Shaping a minibinder for a Bradyrhizobium Crp/Fnr regulator

The surface this binder covers is made mostly of loops, with a few strand residues alongside, and it mixes hydrophobic side chains with charged ones. It belongs to a Crp/Fnr family transcriptional regulator from Bradyrhizobium.

Target sequence: MTPKVRNSLLRLIPNDELLRVMDVCERVRLAPRQVLHHYMLPMEHVYFVESGLVSVAAKVGREKFVEVWLIGSEGLVGAPVVLAARGVPLHRRTVQLTGDAWRIRTAEFCELLESLPHLRSVVERYLAVVLAQTSQSGACNSYHSLKQRLARWLLIAQNATGEDEIPLTHGVLAELLGVRRASVTECLEVLQRDGTVITRRGSVKIQDAAELSKLSCDCFKLIEREYRRHLLPALDIGSRQRPPVSLSAPVGAGESALVDREPKRPSG

The starting design is a helical minibinder of 76 residues: SEQQIFLDEGKFILRYFLIYYERWKNTSGGEREEAKELMEHALDNLKFVLEDAQGEVKEIFEEFKALMEAVLKAIS

All structures and effects on binding here are computed predictions, not measurements. Each mutant is made from the working design, the best so far, and compared with it.

Problem: What happens when binder Asp44, in helix 2, changes to Leu?

Solution: Predicted affinity rises, and this becomes the working design. Asp44 sits near target Glu63, a like charge, whereas Leu44 rests against target Tyr39, Lys59, Glu63 and Phe65. Trading repulsion for packing probably explains the gain. Binder Lys47 also gains a salt bridge to Glu63, while binder Tyr20 and Leu38 loosen their contacts.

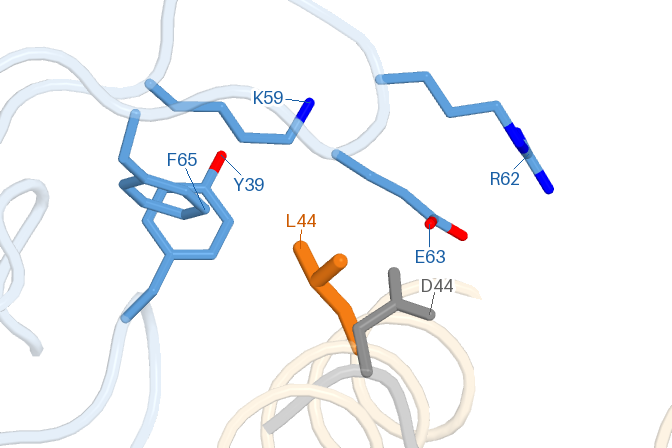
Asp44 to Leu, with the old side chain gray, the new one orange, and target Tyr39, Lys59, Glu63 and Phe65 blue. Here and below, any dashes link polar atoms that lie close in one sampled model; only those that persist from model to model count as bonds in the text.

Problem: How does Glu9 to Leu, in the binder's helix 1, fare?

Solution: It ranks far lower and is dropped. Glu9 hydrogen-bonds to the backbone of target Val35 and touches Val35 and His38. The mutant docks differently, with Leu9 against target Thr134 and Ser135, so a hydrophobic side chain here may favor a competing placement.

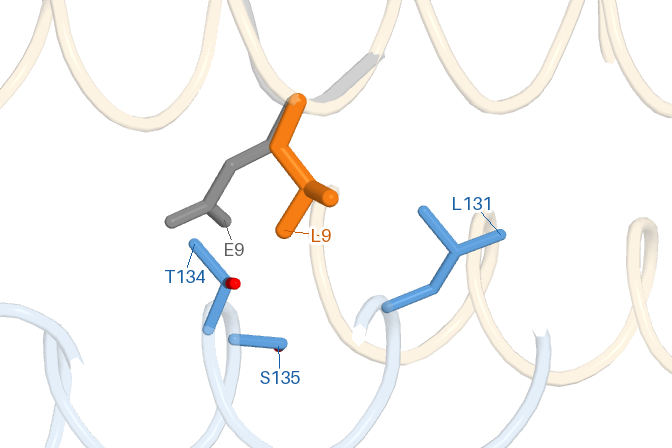
Glu9 to Leu, with the binders overlaid beside target Leu131, Thr134 and Ser135.

Problem: What about binder Glu9 to Ser, together with Leu67 to Phe in helix 3?

Solution: Predicted affinity increases, and both changes carry forward. Ser9 loses the backbone hydrogen bond and only grazes target Val35 and His38, while binder Glu2 gains contact with target Ala31. Neither residue at position 67 steadily touches the target. The contacts offer no clear explanation, and neither change can be credited alone.

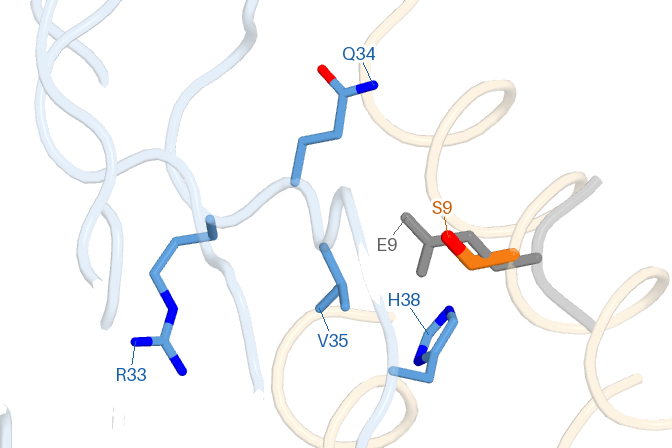
Glu9 to Ser, near target Arg33, Gln34, Val35 and His38.

Problem: What does binder Asp52 to Ile do in helix 2?

Solution: Predicted affinity holds about level, and Asp stays. Ile still leans on target Arg33 but cannot form Asp's salt bridge, and binder Glu51 loses its bridge to Arg33 too. Binder Ser9 gains a hydrogen bond to target His38. Either that compensates, or the bridges contribute little.

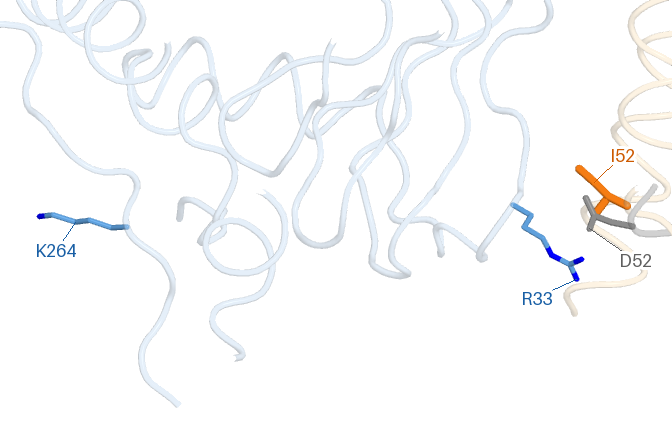
Asp52 to Ile, with target Arg33 and Lys264.

Problem: Where does binder Ile13 to His, in helix 1, rank?

Solution: It ranks far lower, so Ile remains. Ile13 packs against target His38, whereas the mutant cannot be placed reliably. A polar ring may be a poor substitute for this hydrophobic contact.

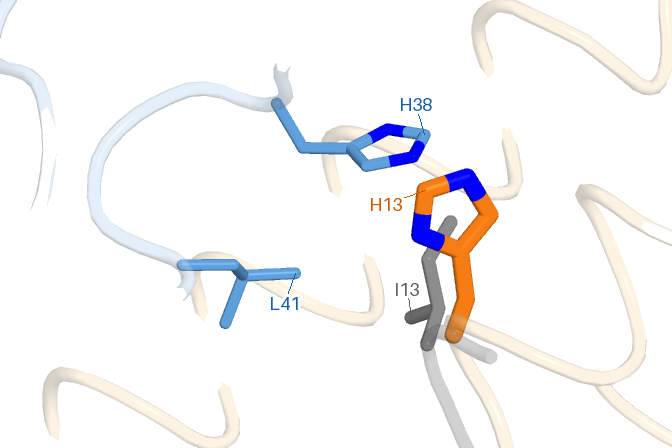
Ile13 to His, with target His38 and Leu41.

Problem: What follows from binder Glu2 to Asn, at the start of helix 1?

Solution: The rank is about the same, and the change is not kept. Glu2 forms a salt bridge with target Arg29 and touches Ala31, while Asn makes no lasting contact. Those interactions appear dispensable.

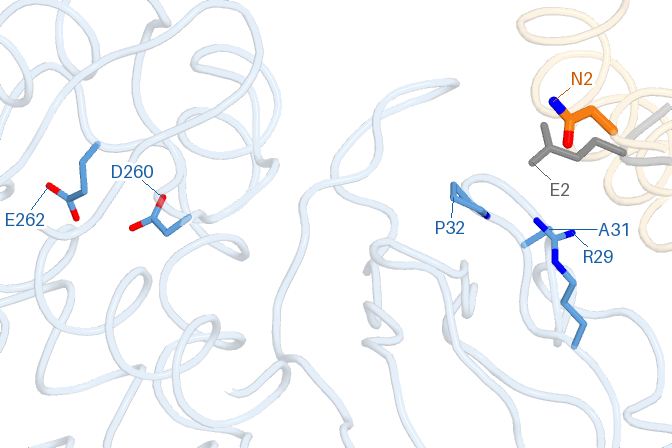
Glu2 to Asn, near target Arg29, Ala31 and Pro32.

Problem: How does the binder respond to Asn45 to Tyr in helix 2?

Solution: Predicted affinity falls sharply, and Asn stays. Asn45 nestles against target His38 and Tyr39 and hydrogen-bonds to the latter's backbone. The mutant has no dependable docking position, perhaps because a bulky ring cannot reproduce the small amide's fit.

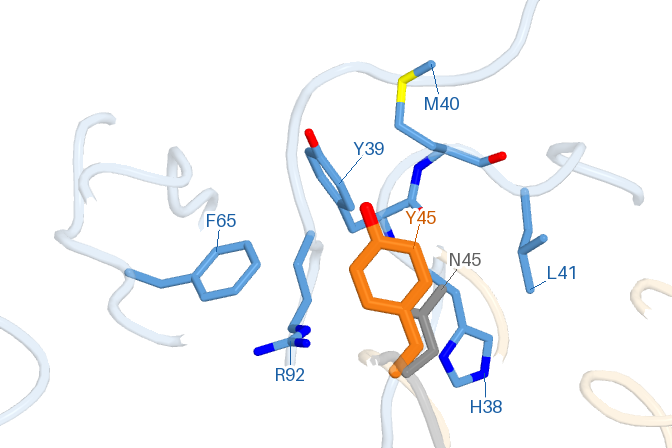
Asn45 to Tyr, laid onto the working design's pose near target His38, Tyr39 and Leu41.

Problem: What is the effect of binder Leu38 to Ser, also in helix 2?

Solution: The mutant ranks higher and becomes the working design. Leu38 only brushes target Met40, Ser38 only brushes target Leu41, and binder Glu2 loses its contact with target Ala31. These contacts do not explain the gain.

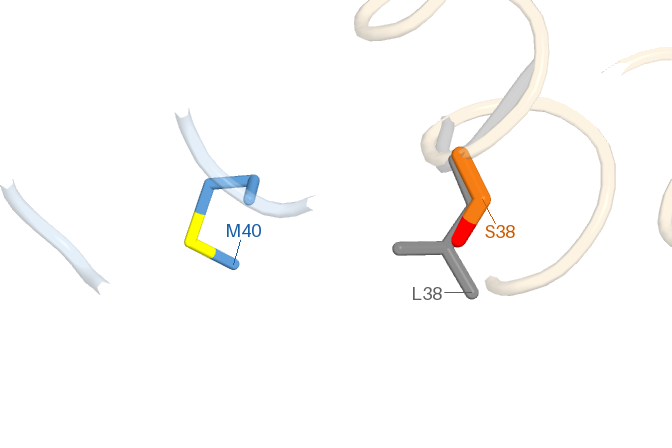
Leu38 to Ser, beside target Met40.

Problem: How does binder Asn45 to Phe compare?

Solution: Predicted affinity is far lower, and the mutant is set aside. As with Tyr, no reliable placement emerges. The Phe side chain cannot hydrogen-bond to the backbone of target Tyr39, and the shared result suggests that tyrosine's hydroxyl is not the main difficulty.

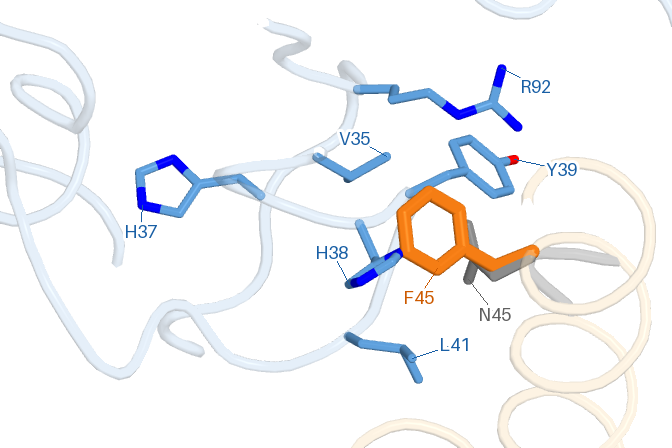
Asn45 to Phe, laid onto the working design's pose near target His38, Tyr39 and Arg92.

Problem: What comes of pairing His41 to Glu with Asp52 to Asn in the binder's helix 2?

Solution: Predicted affinity decreases, so neither is kept. Glu41 touches target Tyr39 and Met40 as His does, and Asn52 replaces the salt bridge to target Arg33 with a hydrogen bond. Since uncharged Ile is tolerated at 52, the new acid beside largely hydrophobic residues is the likelier cause, though it is not tested alone.

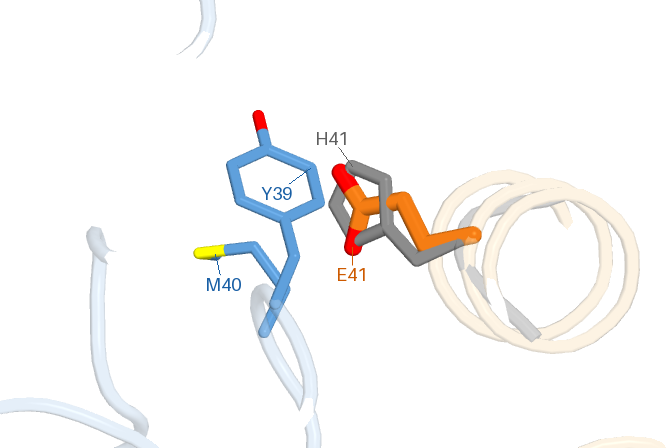
His41 to Glu, with target Tyr39 and Met40.

Problem: What if binder Phe12 changes to Ala in helix 1, and Phe48 to Trp in helix 2?

Solution: The pair ranks far lower and is dropped. Phe12 lies against target His38, Leu41 and Glu44, none of which Ala steadily reaches. Trp48 keeps contact with target Arg92 but loses Val35. Either loss of packing could matter.

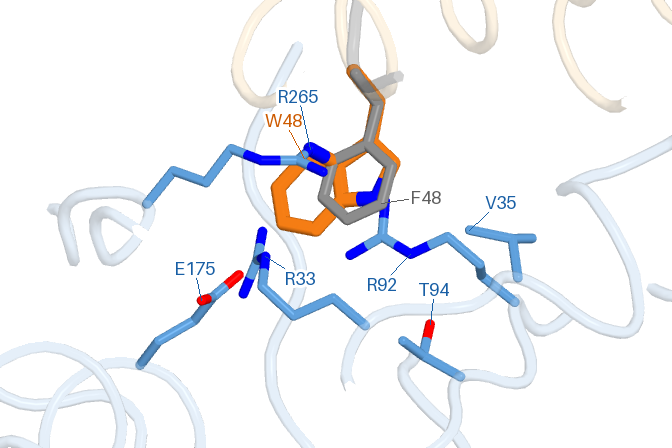
Phe48 to Trp, near target Arg33, Val35, Arg92 and Thr94.

Problem: And binder Phe12 to Met, combined with His41 to Asp?

Solution: Predicted affinity is lower, and the working design stands. Met12 retains target Glu44 but loses His38 and Leu41, while Asp41 still meets target Tyr39 and Met40. The missing ring, the added acid or both may be responsible.

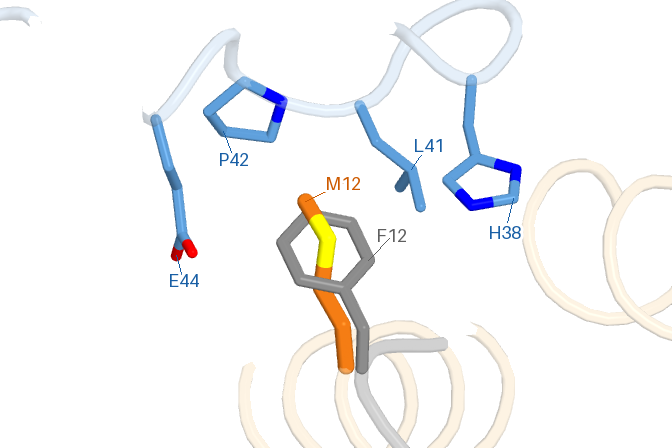
Phe12 to Met, with target His38, Leu41, Pro42 and Glu44.

Problem: What does binder Phe48 to Gln do by itself?

Solution: Predicted affinity is essentially unchanged, and Phe stays. Phe48 contacts target Val35 and Arg92. Gln keeps Arg92, adds target Phe65 and hydrogen-bonds to the backbone of target Glu63, while binder Asn45 picks up target Leu41. The new interactions seem to offset the lost ring.

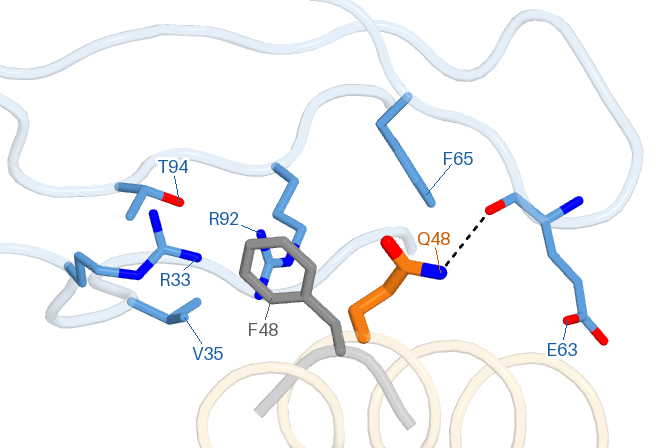
Phe48 to Gln, with target Val35, Glu63, Phe65 and Arg92.

Problem: How do binder Leu44 to Glu and Asn45 to Ile fare together?

Solution: Predicted affinity falls steeply, and neither carries forward. The mutant's placement is too uncertain to read contacts from. Glu would restore negative charge near target Glu63, and Ile would remove the hydrogen bond to target Tyr39, but their effects cannot be separated.

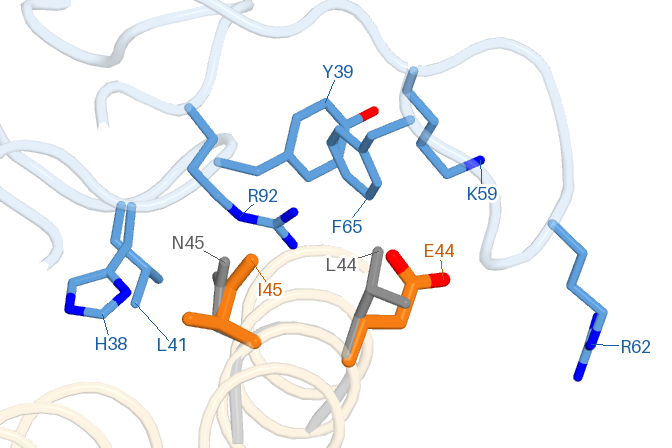
Leu44 to Glu and Asn45 to Ile, laid onto the working design's pose near target His38, Tyr39, Lys59 and Phe65.

Problem: What happens with binder Ala42 to Val in helix 2?

Solution: It ranks lower, so Ala remains. Both side chains scarcely reach target Leu41, leaving the decline unexplained by contacts.

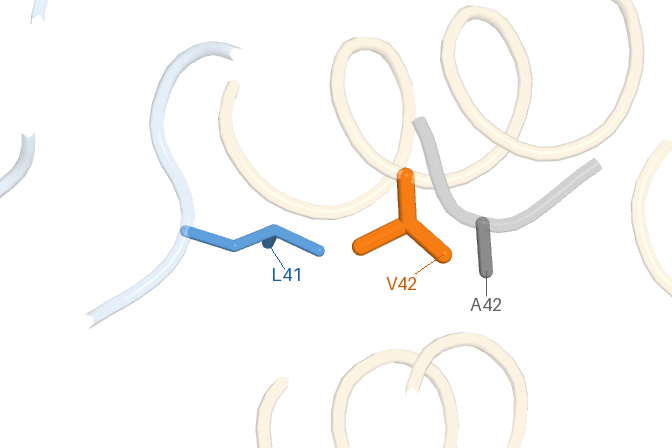
Ala42 to Val, beside target Leu41.

Problem: What about binder Ala42 to Leu?

Solution: Predicted affinity decreases greatly, and Ala again stays. Leu42 and binder Tyr16 now pack against target Leu41, but binder Asn45 loses target His38. Taken with Val, this suggests that added bulk at 42 disturbs the surrounding fit, even when it brings new contacts.

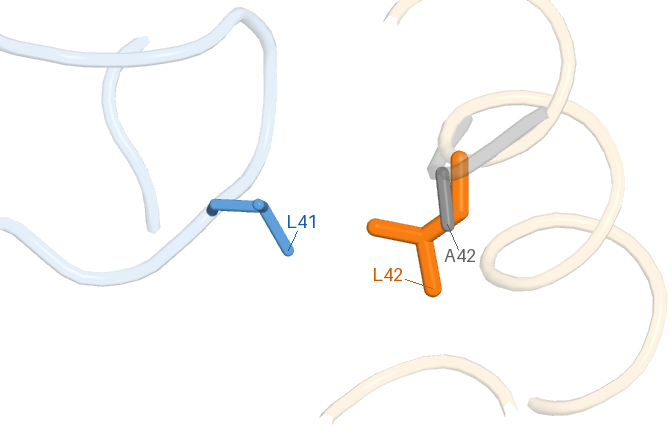
Ala42 to Leu, beside target Leu41.

Problem: Where does binder Tyr20 to Ala, in helix 1, rank?

Solution: It ranks lower and is not kept. Tyr20 lightly touches target Leu41 and Pro42, and Ala makes no steady contact. So slight a loss hardly explains the result, though the ring may also support the binder's own fold.

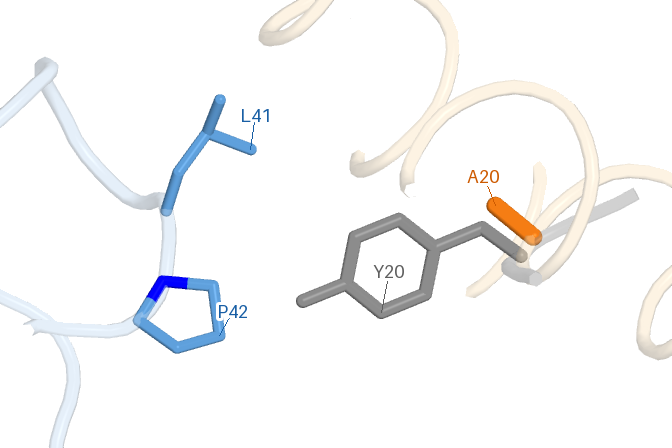
Tyr20 to Ala, with target Leu41 and Pro42.

The best design overall is the Leu38 to Ser mutant, which also carries Asp44 to Leu, Glu9 to Ser and Leu67 to Phe. It ranks far higher than the start, and its interface is confidently predicted.

Final sequence: SEQQIFLDSGKFILRYFLIYYERWKNTSGGEREEAKESMEHALLNLKFVLEDAQGEVKEIFEEFKAFMEAVLKAIS

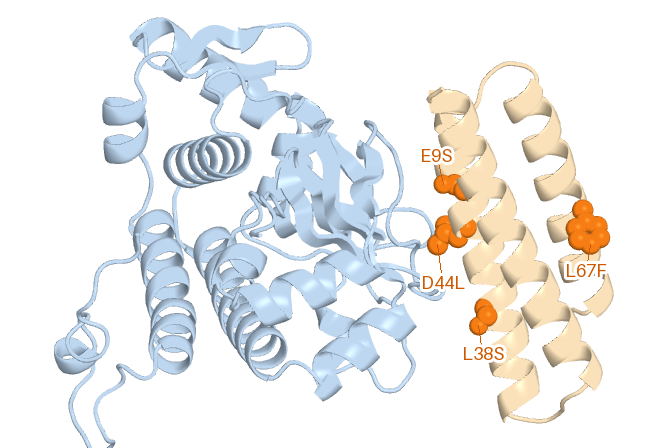
The final complex, with the target pale blue, the binder pale orange and the side chains that differ from the start as orange spheres.

On the binder's helix 1, the predictions favor aromatic Phe12 and hydrophobic Ile13 against target His38, with Arg15 and Tyr16, both left unvaried, engaging target Glu44. On helix 2 they favor nonpolar Leu44 against target Tyr39 and Phe65, the compact amide of Asn45 at the Tyr39 backbone, small residues at 38 and 42, and probably His at 41. Binder Tyr20 is worth keeping, while positions 2, 48 and 52 each tolerate different chemistry.

The predictions disfavor Leu at binder position 9, His at 13, added bulk at 42, aromatic rings at 45 and an acid at 44, next to target Glu63. Acids at 41 and smaller residues at 12 also look unfavorable, although that evidence comes only from paired changes.